Q: The target is a TusA family sulfurtransferase from Actinomycetes, possibly one domain of it: MATPTRYRLDVLGHPCPFPLVEAAVALEQLEAGDELAIAFDCPEATRSLPAWAHTQGHEVTALDHRDGSWTITLRKA

The starting design is an 89-residue minibinder: SNEYLSEVKEKLVEVYEKLDKDEISVEEAFEEVKEIIKDVVKVSEEAKIYFEMLEMAVKNEKVSKELKKKVFMIILKFLIDYLQAEINQ

In silico complex, binder last:
């Protein structure tokens, strides 16, 4: 049984609405069960990334906040 | 109702197709989307989020016209997918 792979996407400094678009493109390249940790500082992405993940059936496994930025982890369905 | 949401989704798909064929501009597409979804955004937080992102994309003057169009179309597809998911419930 293959162990899921964890990837990181750094989109700090990228203005809204680009972080969601970049995350969606990156996640398309992954296999089901893989995880993508996305670092961003666009505040709208705190709402749009979970909403998009829910629509697509992806799981939000973590959302961490520190010093004006966030890291969200999505598991691809 | 699902019939109403299906009608809204179909109109958005038409906008997507016209934009993809360059029959309308991104700005024209945004005005069409605004009118099509005006009542949905009053009752759906998710639809409102996507609409606000479309607005951010259309108002961005720092990127090329081609990138603006690509980003706008990607976000519009997310809105269409959202409506399809709501219809399927």
């Amino acid at each position: 049984m293959a162990t899921p792979t964890r990837y990181r996407l750094d989109v700090l400094g990228h203005p809204c609405p680009f972080p969601l678009v970049e995350a969606a493109v990156a996640l398309e390249q992954l296999e089901a069960g893989d995880e993508l940790a996305i670092a961003f500082d666009c505040p709208e992405a705190t709402r749009s990334l979970p909403a998009w993940a829910h629509t697509q059936g992806h799981e939000v496994t973590a959302l961490d906040h520190r010093d004006g930025s966030w890291t969200i982890t999505l598991r691809k369905a | 109702s699902n019939e109403y949401l299906s009608e809204v989704k179909e109109k958005l798909v038409e906008v997507y197709e016209k934009l993809d064929k360059d029959e309308i501009s991104v700005e024209e597409a945004f005005e069409e989307v605004k009118e099509i979804i005006k009542d949905v955004v009053k009752v759906s937080e998710e639809a409102k989020i996507y609409f606000e992102m479309l607005e951010m994309a259309v108002k961005n003057e720092k990127v090329s016209k081609e990138l603006k169009k690509k980003v706008f179309m990607i976000i519009l597809k997310f809105l269409i997918d959202y409506l399809q998911a709501e219809i399927n419930q």

Where does it sit?

A: Its third and fourth helices cover a hydrophobic patch, including the target's Pro17, Phe18, Leu20, Val21 and Trp52, bordered by Glu44, Arg47 and Ser48. All structures and binding changes here are computed predictions, not observations.

Q: The binder's Tyr50 grazes the target's Ala51, Trp52 and Thr55, while its Ala85 makes no lasting contact. Do Tyr50Phe and Ala85Val improve complementarity?

A: Yes, predicted binding improves, and both enter the parent sequence, the best design so far. Phe50 rests against Ala51 and Trp52, and Val85 reaches Thr55. Closer nonpolar packing probably helps, though neither replacement can be credited alone.

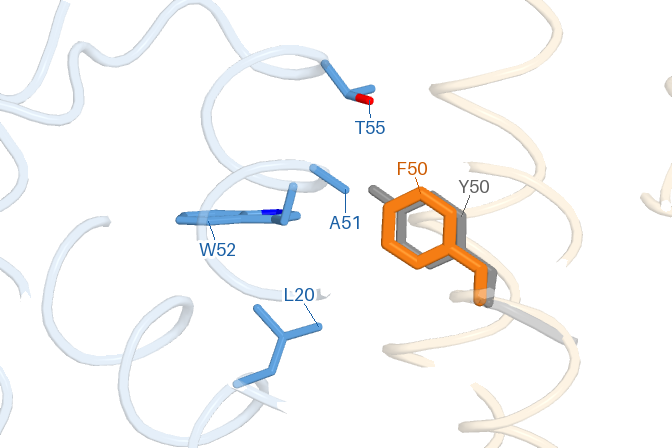
Tyr50Phe, with the old side chain gray, the new one orange, and target Leu20, Ala51, Trp52 and Thr55 blue. Throughout, dashed lines are the polar contacts of just the one model drawn; the description keeps to bonds found in a majority of the models.

Q: The binder's Val71, in helix 4, lies against target Phe18. What's the verdict on Val71Gln?

A: Unfavorable: much weaker predicted binding. Glutamine still meets Phe18, but its polar amide probably suits this greasy spot poorly.

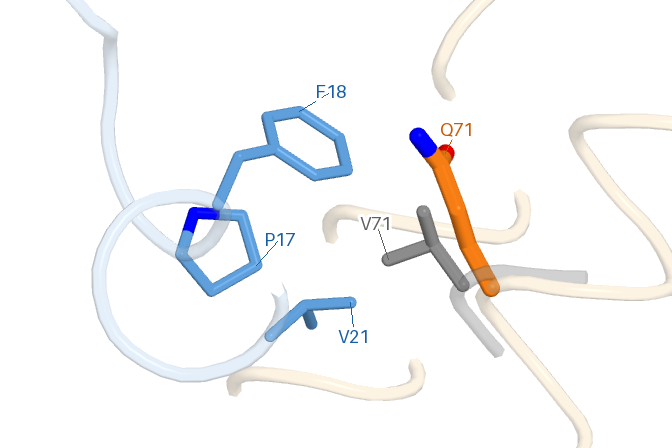
Val71Gln beside target Pro17, Phe18 and Val21.

Q: The binder's Ala57, in helix 3, brushes target Pro17. True or false: Ala57Phe would outperform the parent sequence.

A: False, it is predicted to underperform badly. The ring contacts target Pro17 and Phe18, but binder Ile75 loses target Val21, suggesting that the bulk disturbs neighboring packing.

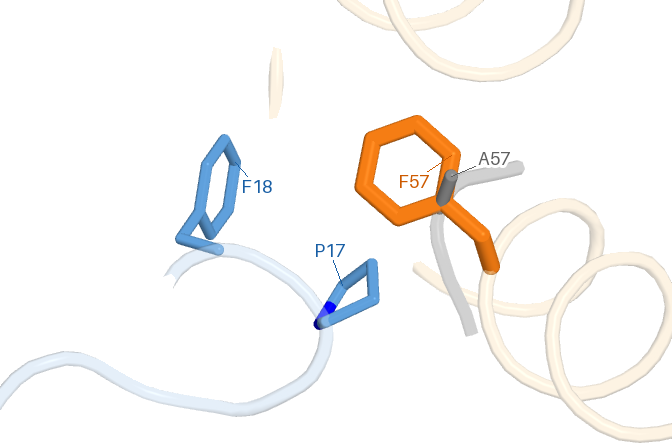
Ala57Phe beside target Pro17 and Phe18.

Q: The binder's Phe50 rests on target Ala51 and Trp52. Is Phe50Thr positive, negative or null for affinity?

A: Strongly negative, the prediction says, with no reliable placement of the binder. Threonine is probably too small and polar to stand in for the ring.

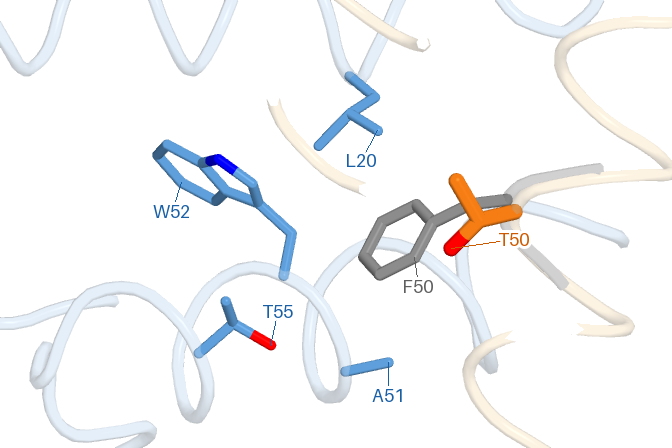
Phe50Thr with target Leu20, Ala51, Trp52 and Thr55.

Q: The binder's Ile49 contacts target Arg47 and Ser48, and its Leu67 contacts Phe18. Do Ile49Glu and Leu67Ile improve the fit?

A: No, modelled binding worsens sharply. Glu49 forms a salt bridge with Arg47 but sits near the target's like-charged Glu44, and binder Glu45 and Glu52 lose their own bridges to Arg47. Ile67 loses steady contact with Phe18. Crowded charges, lost packing or both could be responsible.

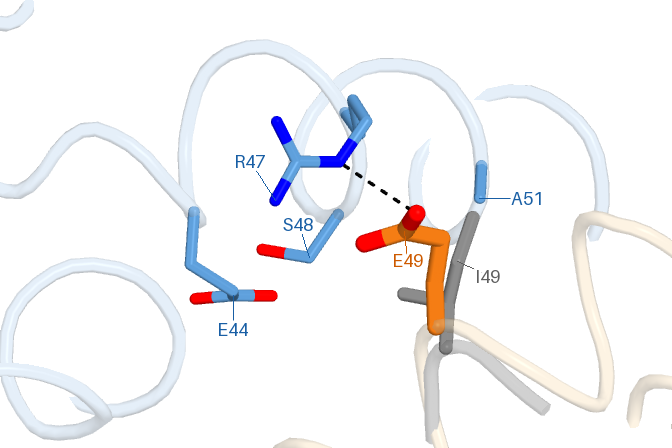
Ile49Glu with target Glu44, Arg47, Ser48 and Ala51.

Q: Ile49 stays against Arg47 and Ser48, then, while binder Tyr82 skims target Thr55. What's the verdict on Ile49Tyr with Tyr82Asn?

A: Unfavorable: far weaker predicted binding. The complex is too uncertain for its contacts to explain why.

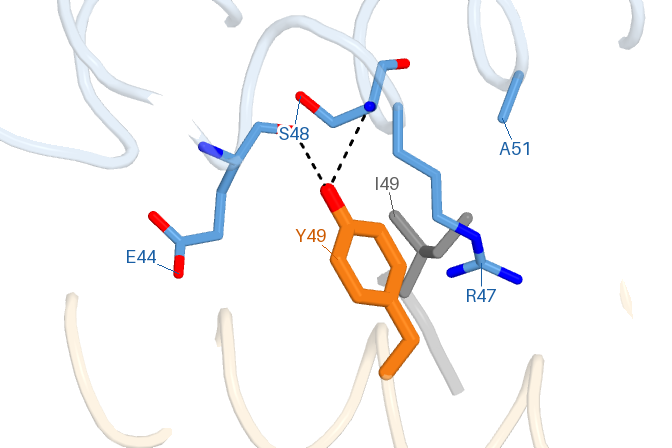
Ile49Tyr with target Glu44, Arg47, Ser48 and Ala51.

Q: Ser25, in a binder loop, has no regular contact with the target. True or false: Ser25Thr would beat the parent sequence.

A: False, a near tie is predicted, so serine stays. Threonine also stays clear of the target, which likely explains it.

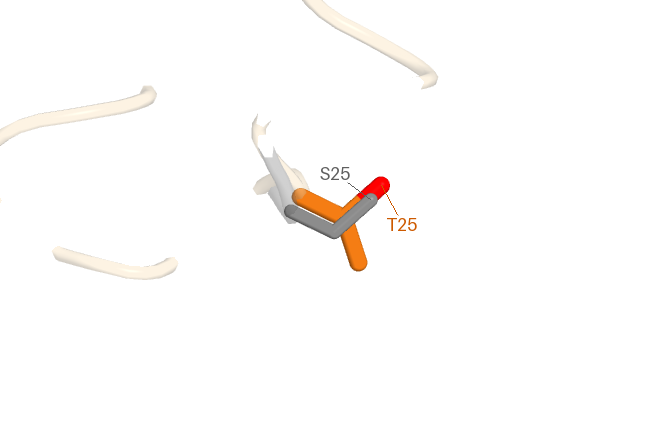
Ser25Thr, with no target residue near enough to draw.

Q: How does Tyr82Gln rate, given that binder tyrosine's faint contact with target Thr55?

A: Positive for predicted affinity, and it joins the parent sequence. Gln82 hydrogen-bonds to Thr55, and binder Glu52 no longer lies close to target Glu44. A flexible amide seems to suit the threonine's hydroxyl.

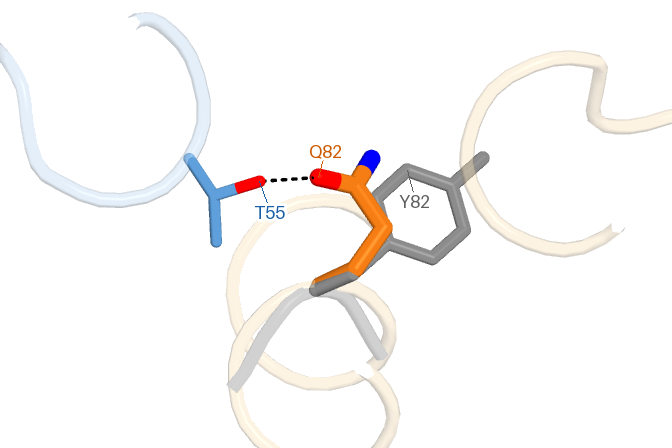
Tyr82Gln beside target Thr55.

Q: Does Val71Ser improve complementarity where the binder's valine meets target Phe18?

A: No, predicted binding worsens. Serine only grazes target Phe18 and Val21, probably leaving them poorly covered.

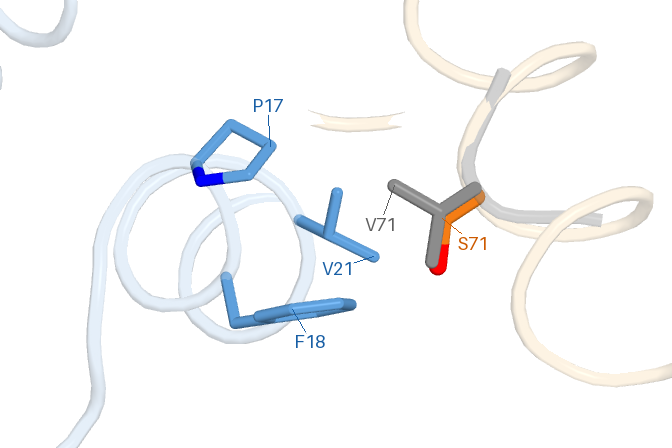
Val71Ser beside target Pro17, Phe18 and Val21.

Q: Met53, in the binder's third helix, touches target Pro17, Leu20, Glu44 and Ser48. What's the verdict on Met53Gln?

A: Favorable: stronger predicted binding, so it is carried forward. Gln53 keeps those contacts except Glu44, while binder Met56 loses Pro17. An amide may suit the patch's polar border, but the contacts don't explain the gain.

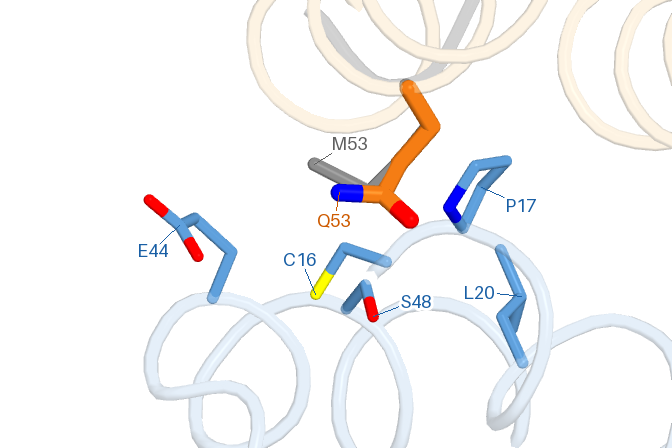
Met53Gln among target Cys16, Pro17, Leu20, Glu44 and Ser48.

Q: Binder Ile49 now touches target Arg47, Ser48 and Ala51, and binder Ile74 touches Val21. True or false: Ile49Asn with Ile74Phe would outperform the parent sequence.

A: False, it is expected to fall far short. Asn49 hydrogen-bonds to the target backbone at Glu44 and Ser48, and Phe74 adds target Val25. However, binder Gln53 loses Leu20 and Ser48, and Gln82 loses its hydrogen bond. The new contacts apparently don't repay those losses.

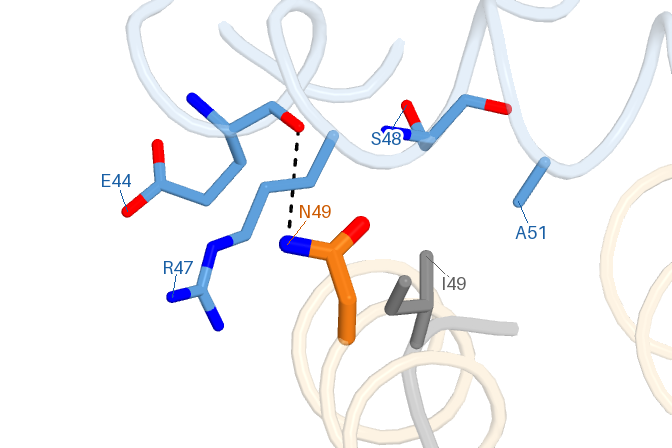
Ile49Asn with target Glu44, Arg47, Ser48 and Ala51.

Q: Binder Tyr16, in helix 1, lies off the interface, and Val71 leans on target Phe18. How do Tyr16Phe and Val71Ser rate together?

A: Strongly negative, as modelled. Phe16 remains out of contact, and Ser71 trades Phe18 for target Val21. The binder shifts, its Lys70 pairing with target Glu28 while its Ile49 loses its packing. Serine is the likelier culprit, given its earlier result.

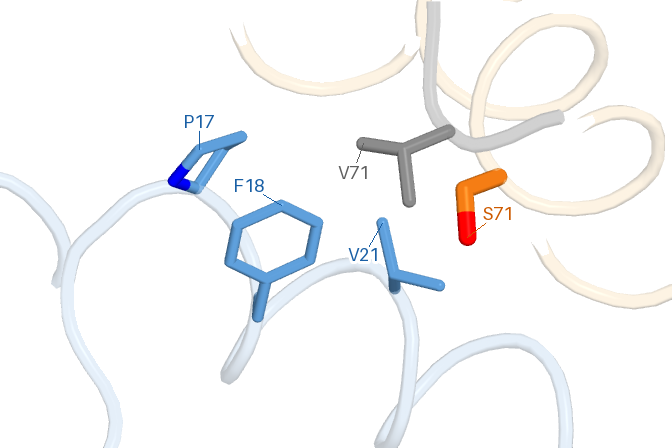
Val71Ser near target Pro17, Phe18 and Val21.

Q: With binder Ala57 just reaching target Pro17 and Val71 against Phe18, does Ala57Leu plus Val71Ser improve the fit?

A: No, predicted binding is about unchanged, and neither is kept. Leu57 covers Pro17 and Phe18, while Ser71 meets target Val21 and binder Ile74 loses it. Leucine may supply the Phe18 contact that serine gives up.

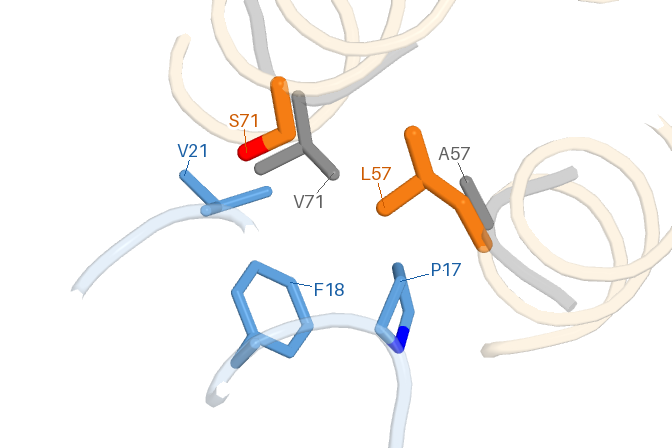
Val71Ser and Ala57Leu with target Pro17, Phe18 and Val21.

Q: What's the verdict on Ala57Leu alone, replacing that light touch on Pro17?

A: Indifferent: no real predicted change, so alanine stays. Leucine again reaches Pro17 and Phe18. It seems easier to accommodate than phenylalanine, but adds little while Val71 is present.

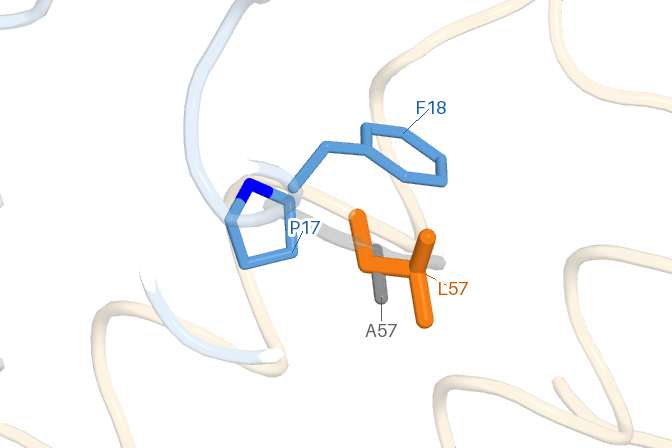
Ala57Leu beside target Pro17 and Phe18.

Q: True or false: Val71Ser alone, removing the valine from target Phe18, would outperform the current parent sequence.

A: False, predicted binding is far weaker. Ser71 touches Val21 instead, and binder Val85 loses target Thr55. This step supports the idea that Leu57 compensates for the serine.

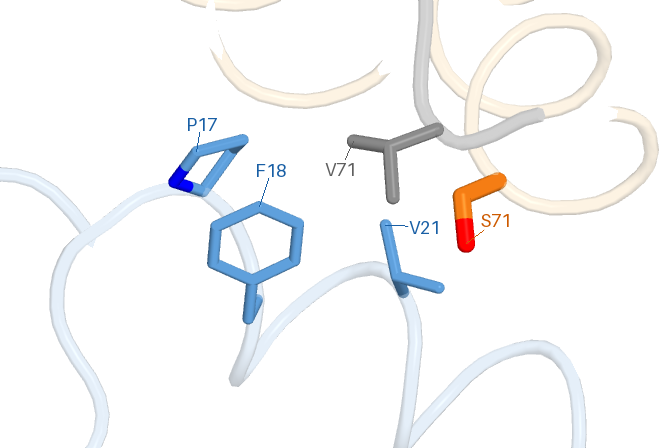
Val71Ser with target Pro17, Phe18 and Val21.

Q: Binder Phe78, in helix 4, contacts target Leu20, Ala24 and Trp52. How does Phe78Ile rate for affinity?

A: Null, going by the prediction, and it isn't kept. Isoleucine retains Leu20 and Trp52 but not Ala24, and binder Ile49 loses Ala51. Binder Met56 and Val71 gain target Pro17 and Val21 respectively, perhaps evening things out.

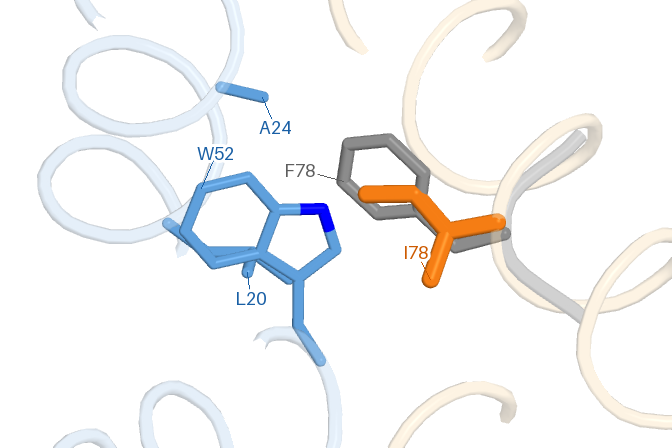
Phe78Ile with target Leu20, Ala24 and Trp52.

Q: Binder Phe50 sits against target Leu20, Ala51 and Trp52, and Gln53 against Pro17, Leu20 and Ser48. Do Phe50Ile and Gln53Lys improve complementarity?

A: No, computed binding worsens greatly, and no dependable bound arrangement emerges. Losing the ring or burying a charge could each be to blame.

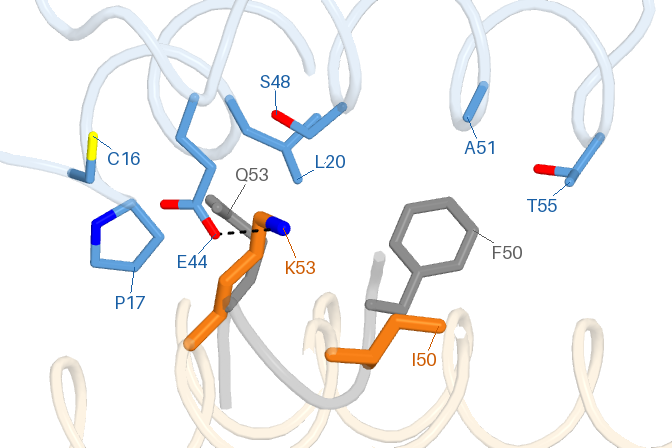
Gln53Lys and Phe50Ile among target residues including Pro17, Leu20, Ser48 and Ala51.

Q: Binder Asn2, in helix 1, has no steady partner, while Phe78 meets target Leu20, Ala24 and Trp52. What's the verdict on Asn2Leu with Phe78Ile?

A: Indifferent: no real change in predicted binding, so the parent sequence stands. Leu2 stays off the interface, and the contacts change just as with Phe78Ile alone.

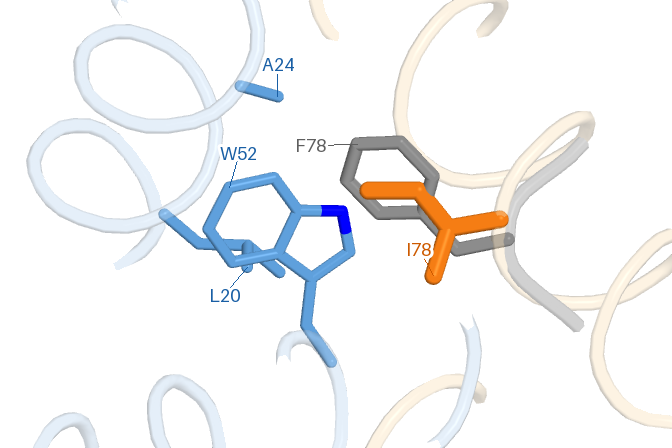
Phe78Ile beside target Leu20, Ala24 and Trp52.

Q: Which design is best overall?

A: The one carrying Tyr50Phe, Met53Gln, Tyr82Gln and Ala85Val, predicted to bind far better than the start: SNEYLSEVKEKLVEVYEKLDKDEISVEEAFEEVKEIIKDVVKVSEEAKIFFEQLEMAVKNEKVSKELKKKVFMIILKFLIDQLQVEINQ

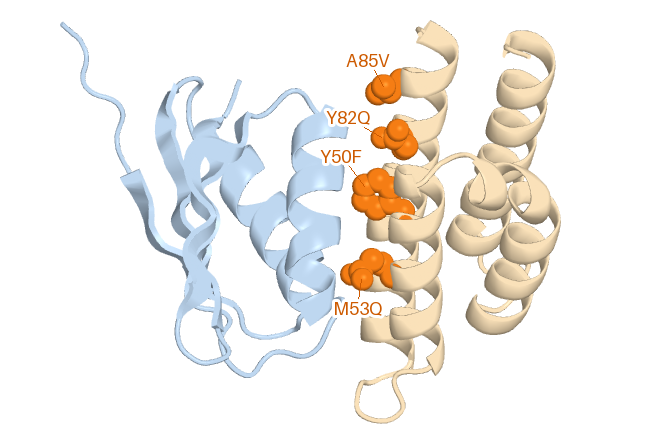
The final complex, with the target pale blue, the binder pale orange and the replaced side chains as orange spheres.

Q: What does this target want from a binder?

A: The predictions favor a hydrophobic center. The binder's Val63, Leu67 and Val71 surround target Phe18, its Ile74 and Ile75 cover Val21, and its Phe50 and Phe78 meet Leu20 and Trp52, with isoleucine tolerated at 78. Around that, they favor glutamine at binder positions 53 and 82, Val85 against target Thr55, and Asp81 hydrogen-bonded to target Gln56. Target Arg47 takes packing from binder Ile49 and salt bridges from Glu45 and Glu52.

They disfavor threonine at binder position 50, phenylalanine at 57, and a polar residue at 71, although leucine at 57 offsets serine there. Every step replacing Ile49 also fares badly, though always alongside another replacement.